Residue replacements in a nanobody designed against a DUF6968 protein

The target was a DUF6968 domain-containing protein from Archangiaceae, with the sequence: MAPRAKKPTTQKDKPQVRGPFIAERTLTDIERDGSSVRIRIRKPRKDPATGDYSCSFSIEGLGAQRVHDAWGMDSMQALQNAFQAIRIELAPHAHRLRWAGGQDGWLGFPKVIPDIFGPSFTQRLEGLVERETHRFARRLESASRRTRRR

Its site combined helical residues, including Gln77, Asn81, Ile88 and Glu89, with strand residues such as Asp52 and Trp71 and several loop positions.

The binder was a 124-residue nanobody that began as: QVQLVETGGGLVQPGGSLRLSCTASGFILIVYAMNWVRQAPGKGLEWLSLIGKFNNYASYADSVKGRFTISRDNAKNTLYLQMNSLQPDDTAVYFCARDENLYGRPGSLDFDHWGQGTQVTVSS

The two are predicted to dock like this:
Amino acid sequence: MAPRAKKPTTQKDKPQVRGPFIAERTLTDIERDGSSVRIRIRKPRKDPATGDYSCSFSIEGLGAQRVHDAWGMDSMQALQNAFQAIRIELAPHAHRLRWAGGQDGWLGFPKVIPDIFGPSFTQRLEGLVERETHRFARRLESASRRTRRR
Amino acid sequence: QVQLVETGGGLVQPGGSLRLSCTASGFILIVYAMNWVRQAPGKGLEWLSLIGKFNNYASYADSVKGRFTISRDNAKNTLYLQMNSLQPDDTAVYFCARDENLYGRPGSLDFDHWGQGTQVTVSS
């Protein structure tokens, strides 16, 4: 049985003052005649009610048009969380989206390493990324040298 | 088959402490925003706290800030609410709830799954 979902009567919806837009990315939807999907992020703002920061973003041209909010204890965290929320919203549609600045369908929103597992875990994964990146770069360099000798 | 089960409620004296637990099944708790909400006798629902996806953010209502702490244990798939400095007006049924919005929104009551609730009574 579901509890009642009504908000308490003492809490009223307040108009949220959103900051100016600070970043934008335009994607192409290859399943809708190349129409634009526009992602915009607003400057994070301190919310007076909570003392925390909100970072609003919108994704226009992809399904329901709505404004999203990501939250953080400071403006940096709110912004970081907004990028991850954008990644989550794009993921179901990634196969049909293209970014002119990306290769092979890359949309430019990398997955982050969660920090909940502690700094030792994070450092180990960051080291793995670095080692694999260098290993891959050396393979490309070696292949390029063999081609040049020919 | 998503389930949320609260435990740890009970009778406590004013100034006392209590830790509520919310055990999740049917989903991985850490990948969702999770909330605590309470309902005092004869009152509406009051949002208390949330903890975001991968603990990326935690927020508290002014009424409990500084006294309550939300946390979770990934190994036990369990959400917690540590309640300190309890007063009679903290008497309520306490619910945990999974946010329908993966990023969570402080003060929102838009949840897709609720626990059954656990009673907390603060009385001399």

Numbering is sequential along each chain and follows no antibody scheme. All structures and binding effects were computed, and none is an experimental finding. The starting nanobody, which served as the first lead, could not be placed reliably on the target.

In round 1, when Tyr57Lys in CDR2 and Gly107Ala in CDR3 were introduced, the predicted complex was weaker. Neither design had a dependable binding geometry, so contacts could not explain the decline.

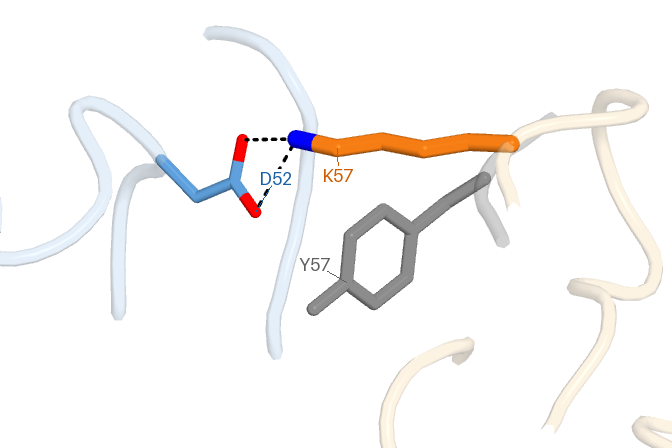
Tyr57Lys with target Asp52, the old binder laid onto the new pose, showing the old side chain in gray, the new in orange and the target in blue. Each close-up shows one of several predicted models, with close polar atoms joined by dashes; a bond that most other predictions lack is treated as absent in the text.

Round 2, with Ala58Thr in CDR2 and Leu109Phe in CDR3, gave a better predicted binder, which became the current lead. A defined pose emerged, with binder Thr58 grazing target Asp52 and Met73, and binder Phe109 resting against target Pro8 and Gln11. Aromatic rings often sit well against proline, but neither replacement was tested alone.

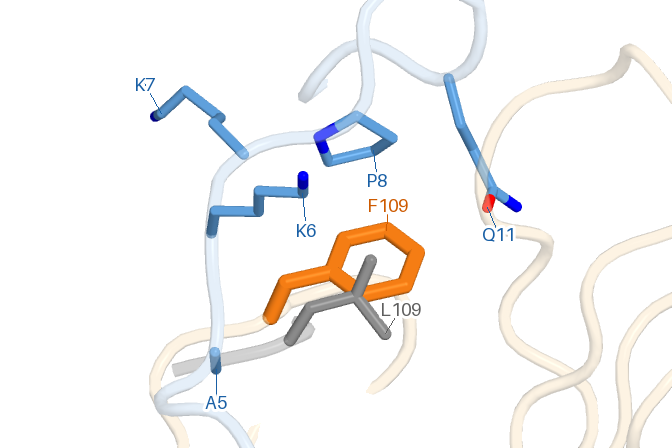
Leu109Phe with target Ala5, Lys6, Lys7, Pro8 and Gln11.

In round 3, Tyr57His, Phe109Ile and Asp112Tyr produced much looser predicted binding than the current lead. Binder Tyr57 had hydrogen-bonded to target Asp52 and lain against that residue, Trp71, Gly72 and Met73, whereas Asp112 in CDR3 had no stable partner. The variant could not be placed reliably, possibly because the shorter histidine missed the aspartate or because the ring at binder position 109 was gone.

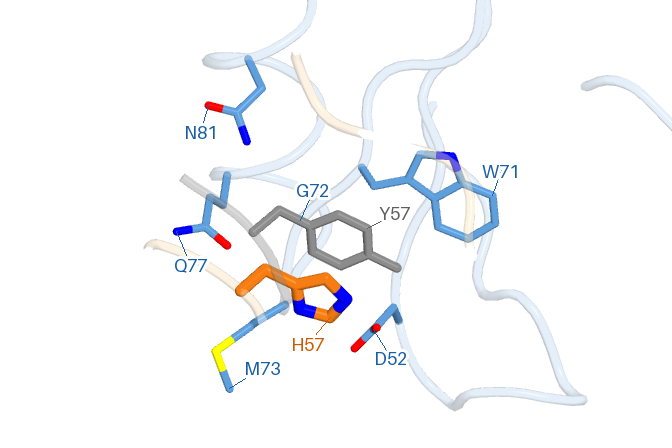
Tyr57His with target Asp52, Trp71, Gly72 and Met73.

Against the target, the Asn56His and Phe111Tyr variant of round 4 was predicted to perform worse than the current lead. Asn56 in CDR2 had hydrogen-bonded to target Gln77 and Asn81 through its backbone, and to Asn81 through its side chain, while Phe111 in CDR3 made no lasting contact. The pose became uncertain. A histidine ring may fit these helical amides less well than asparagine, although its effect was not isolated.

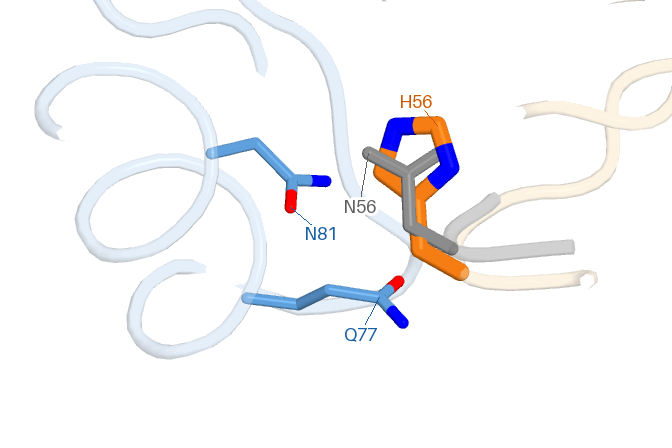
Asn56His with target Gln77 and Asn81.

When Gly52Asn was introduced alone in round 5, the modelled complex was much tighter, and the variant became the current lead. The CDR2 glycine had made no persistent contact, and the asparagine only brushed target Trp71 and Asn81, but the pose shifted. Binder Phe54 left target Pro114 and settled against the helix at Asn81, Gln84 and Ile88, while binder Asn56 gave up its packing and backbone hydrogen bond with Asn81. The benefit was therefore probably indirect, perhaps arising because the loop took a different shape without its flexible glycine.

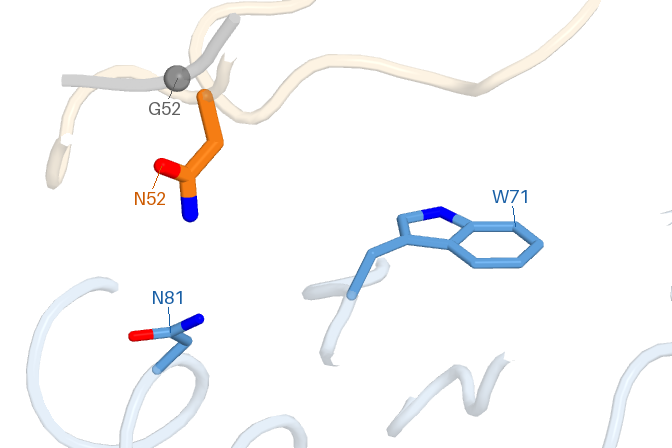
Gly52Asn with target Trp71 and Asn81.

Round 6 combined Phe54Lys, Asn55Val and Tyr103Arg and gave a much worse predicted binder, with no dependable pose. Besides the helix contacts of binder Phe54, the lead had its Asn55 against target Ile116. Its Tyr103, in CDR3, lay against target His68, Ala85 and Glu89 and hydrogen-bonded to Glu89 and the Ala85 backbone. Flexible, charged side chains were plausibly poor substitutes for rings on this partly nonpolar surface, though the loss could not be assigned to one replacement.

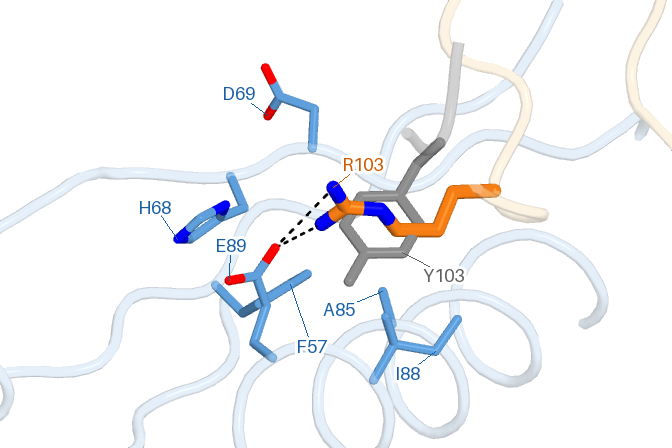
Tyr103Arg with target His68, Ala85, Ile88 and Glu89.

In round 7, Asn52Tyr, Tyr103Arg and Pro106Met produced far looser computed binding than the current lead. Pro106 in CDR3 had rested on target Trp71, and the variant had no well-defined position on the target. Removing that proline, removing the binder's Tyr103 ring and crowding its position 52 could each have contributed.

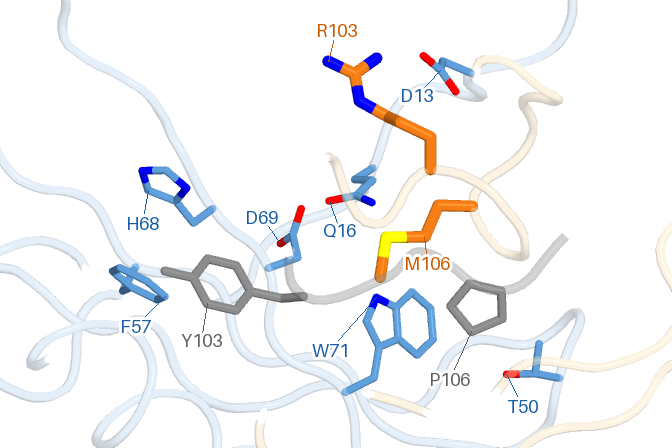
Tyr103Arg and Pro106Met, laid onto the earlier design's pose, with target Thr50, His68, Asp69 and Trp71.

The Lys53His variant of round 8 was predicted to perform far worse against the target than the current lead. Lysine and histidine at this CDR2 position both lay against target Ile88. Binder Leu102 gained packing with Ile88, and binder Tyr103 exchanged its hydrogen bond to the target Ala85 backbone for one to His68. That exchange may have been costly, but the contacts did not clearly account for so large a decline.

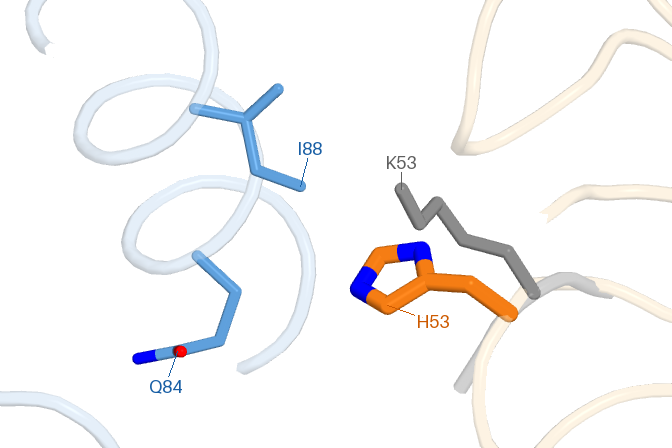
Lys53His with target Gln84 and Ile88.

When Asp110Glu was introduced in round 9, the predicted complex was about as tight as before, and the replacement was not kept. Neither acidic side chain at this CDR3 position engaged the target consistently. Binder Trp114 gained contact with target Arg4 and Ala5, without evident benefit.

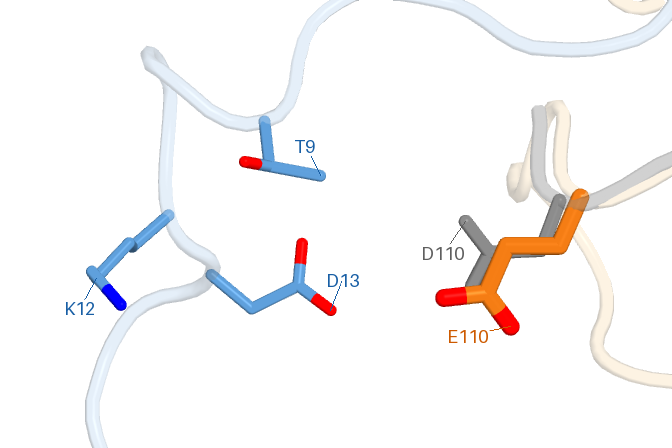
Asp110Glu with target Thr9, Lys12 and Asp13.

Round 10 tested Tyr57Phe, which gave a much worse predicted binder. The ring still lay against target Asp52, Trp71, Gly72 and Met73, and binder Trp114 picked up a contact with target Ala5, but the hydrogen bond to Asp52 disappeared. Because only a hydroxyl had been removed, its bond to the carboxylate appeared to be an important part of the interface.

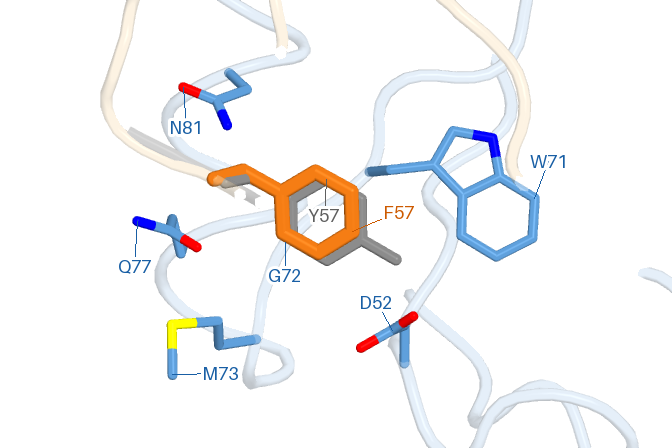
Tyr57Phe with target Asp52, Trp71, Gly72 and Met73.

In round 11, Ile28Thr, Lys53Leu and Leu102Ile produced tighter predicted binding than the current lead, and all were carried forward. Position 28 in CDR1 had no stable contact before or after. Binder Leu53 touched target Ile88 more lightly than lysine had, and Ile102 skimmed it much as leucine had. The backbone of binder Gly104 gained a hydrogen bond to target Trp71, suggesting a small adjustment of CDR3 for which no single replacement could be credited.

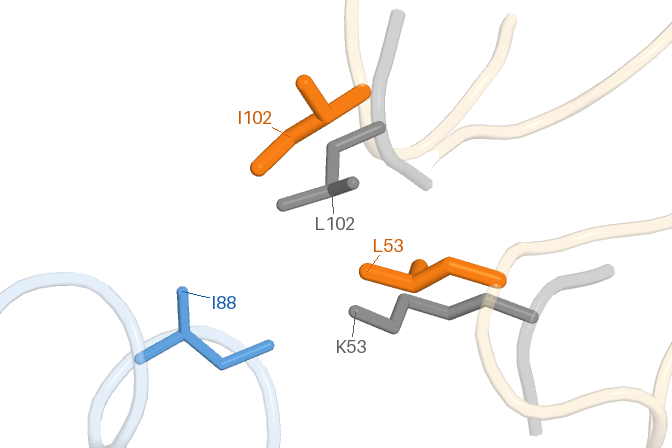
Lys53Leu and Leu102Ile with target Ile88.

Against the target, the Ile102Pro and Pro106Ala variant of round 12 was computed to perform far worse than the current lead. The pose shifted, binder position 102 lost its light contact with target Ile88, and position 106 no longer engaged target Trp71. Proline restricts the backbone, so adding one and removing another may have reshaped CDR3.

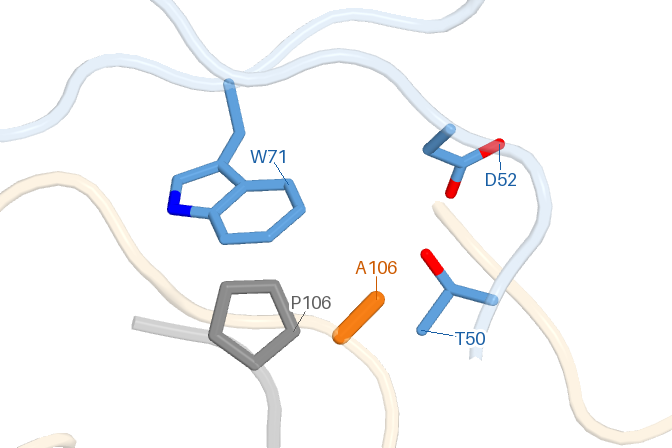
Pro106Ala with target Thr50, Asp52 and Trp71.

When Asn101Asp was introduced in round 13, the modelled binding was essentially no different, and the current lead was retained. Neither residue at this CDR3 position had a regular partner on the target, which probably explained why the added charge mattered little.

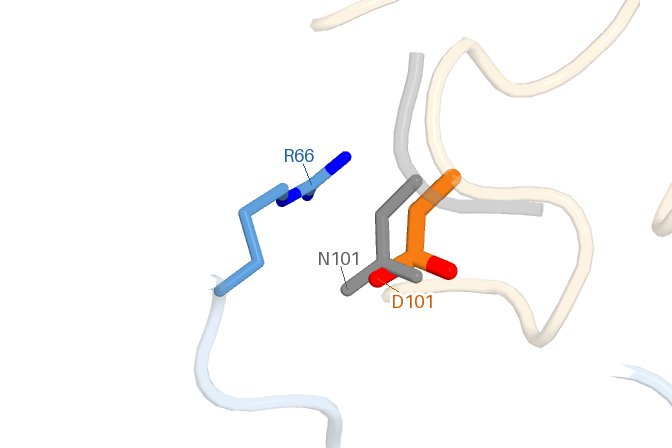
Asn101Asp with target Arg66.

Arg105Lys, in round 14, was predicted to be a roughly neutral change and was not adopted. The CDR3 arginine had hydrogen-bonded to the backbone of target Lys14, whereas the lysine only grazed target Trp71. That bond therefore seemed dispensable, at least while a long, positively charged side chain remained.

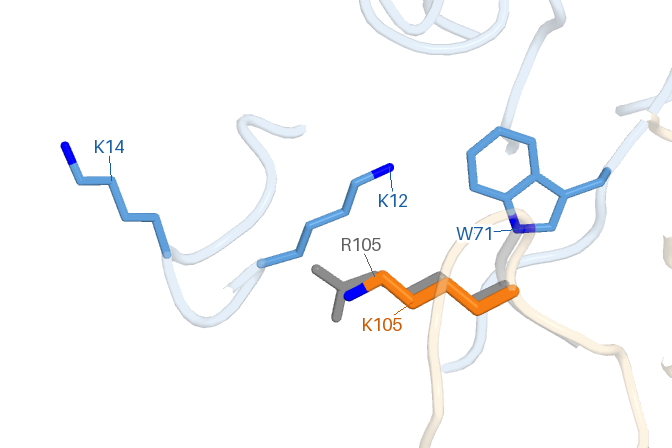
Arg105Lys with target Lys12, Lys14 and Trp71.

In round 15, Phe54Leu, Tyr57Leu and Ser108Gln produced much looser predicted binding than the current lead, and no reliable pose remained. Ser108 in CDR3 had made no sustained contact, while the CDR2 rings had covered the target helix and the patch around Trp71. Leucine is hydrophobic but offers neither a flat face nor a hydroxyl for target Asp52. Given round 10, the change at binder position 57 may have sufficed.

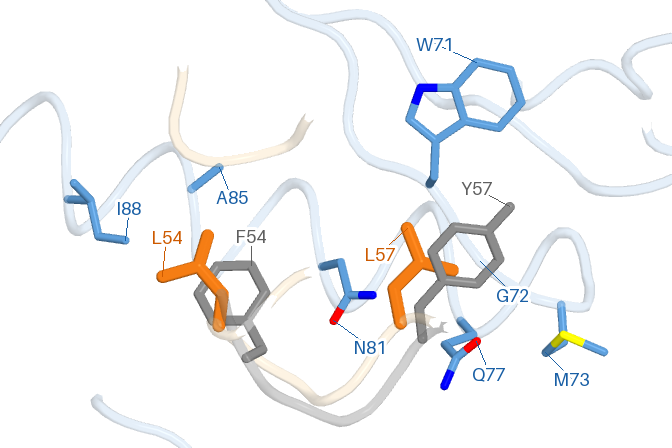
Tyr57Leu and Phe54Leu, laid onto the earlier design's pose, with target Trp71, Met73, Asn81 and Ile88.

The Pro106Ser variant of round 16 was predicted to perform far worse against the target than the current lead. The proline had lain against target Trp71, and this replacement alone left the binder without a trustworthy placement. A small polar serine presumably supplied neither the nonpolar surface that suited the indole ring nor the rigidity that held the loop.

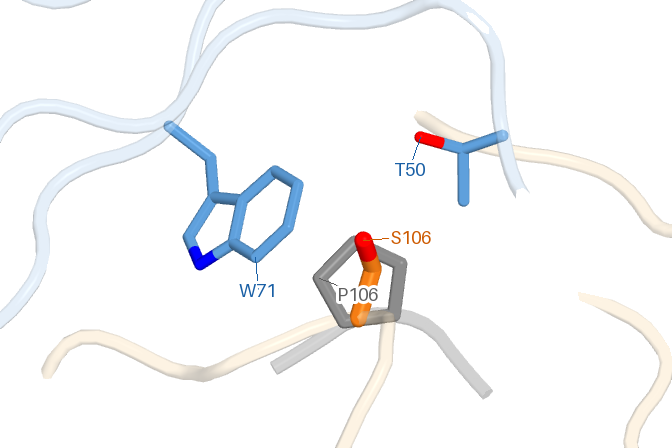
Pro106Ser, laid onto the earlier design's pose, with target Thr50 and Trp71.

When Asn56His, Pro106Ser and Phe109Thr were introduced in round 17, the predicted complex was much weaker, and the binder adopted a different pose. Binder position 56 traded its hydrogen bonds with target Gln77 and Asn81 for a backbone-to-backbone bond with Trp71. Binder position 106 moved from Trp71 to lie against target Ile88 and Glu89, bonding backbone to backbone with the former and also hydrogen-bonding to the latter. Binder position 109 lost a faint contact with target Thr10. The new bonds apparently did not compensate for the lost arrangement.

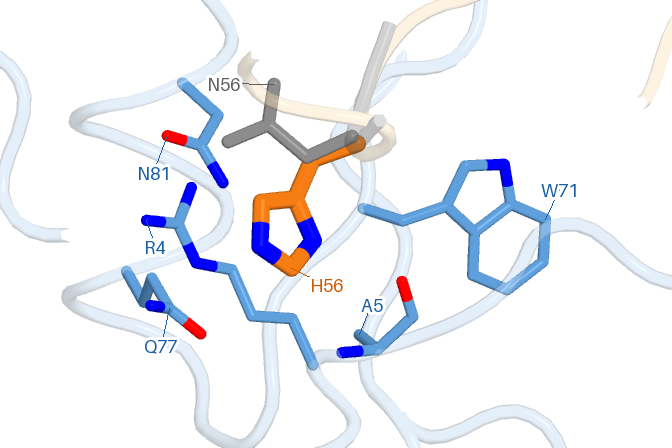
Asn56His, the old binder laid onto the new pose, with target Trp71, Gln77 and Asn81.

The best design overall came from round 11 and carried Ile28Thr, Gly52Asn, Lys53Leu, Ala58Thr, Leu102Ile and Leu109Phe. It was predicted to bind far better than the starting nanobody, with moderate confidence in its interface. Its sequence was: QVQLVETGGGLVQPGGSLRLSCTASGFTLIVYAMNWVRQAPGKGLEWLSLINLFNNYTSYADSVKGRFTISRDNAKNTLYLQMNSLQPDDTAVYFCARDENIYGRPGSFDFDHWGQGTQVTVSS

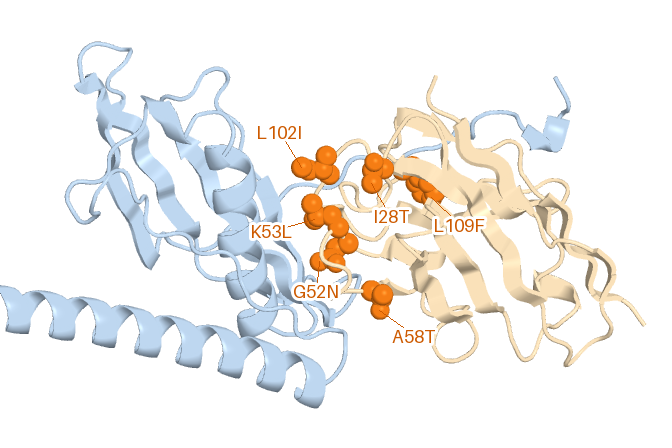
The final complex, with the target in pale blue, the binder in pale orange and side chains that differ from the start as orange spheres.

In CDR2, the predictions favored a tyrosine at position 57, with its ring against target Trp71 to Met73 and its hydroxyl bonded to Asp52. They also favored asparagine at binder position 52, which appeared to help seat Phe54 on the target helix, and a small amide at position 56 beside target Asn81. In CDR3, they favored Pro106 against target Trp71, the Gly104 backbone bonded to that same residue, and Tyr103 reaching target Ala85 and Glu89. The evidence for binder Phe54, Asn56 and Tyr103 came only from contacts and combined replacements. Binder Asn55 and framework Leu45 added contacts with target Ile116 and Pro8, respectively.

Conservative replacements at binder positions 101, 105 and 110 made little predicted difference. The changes to avoid, according to the predictions, were removing the hydroxyl of binder Tyr57, replacing Pro106, placing histidine at position 53 and, less certainly, exchanging the interface's aromatic rings for charged or aliphatic side chains.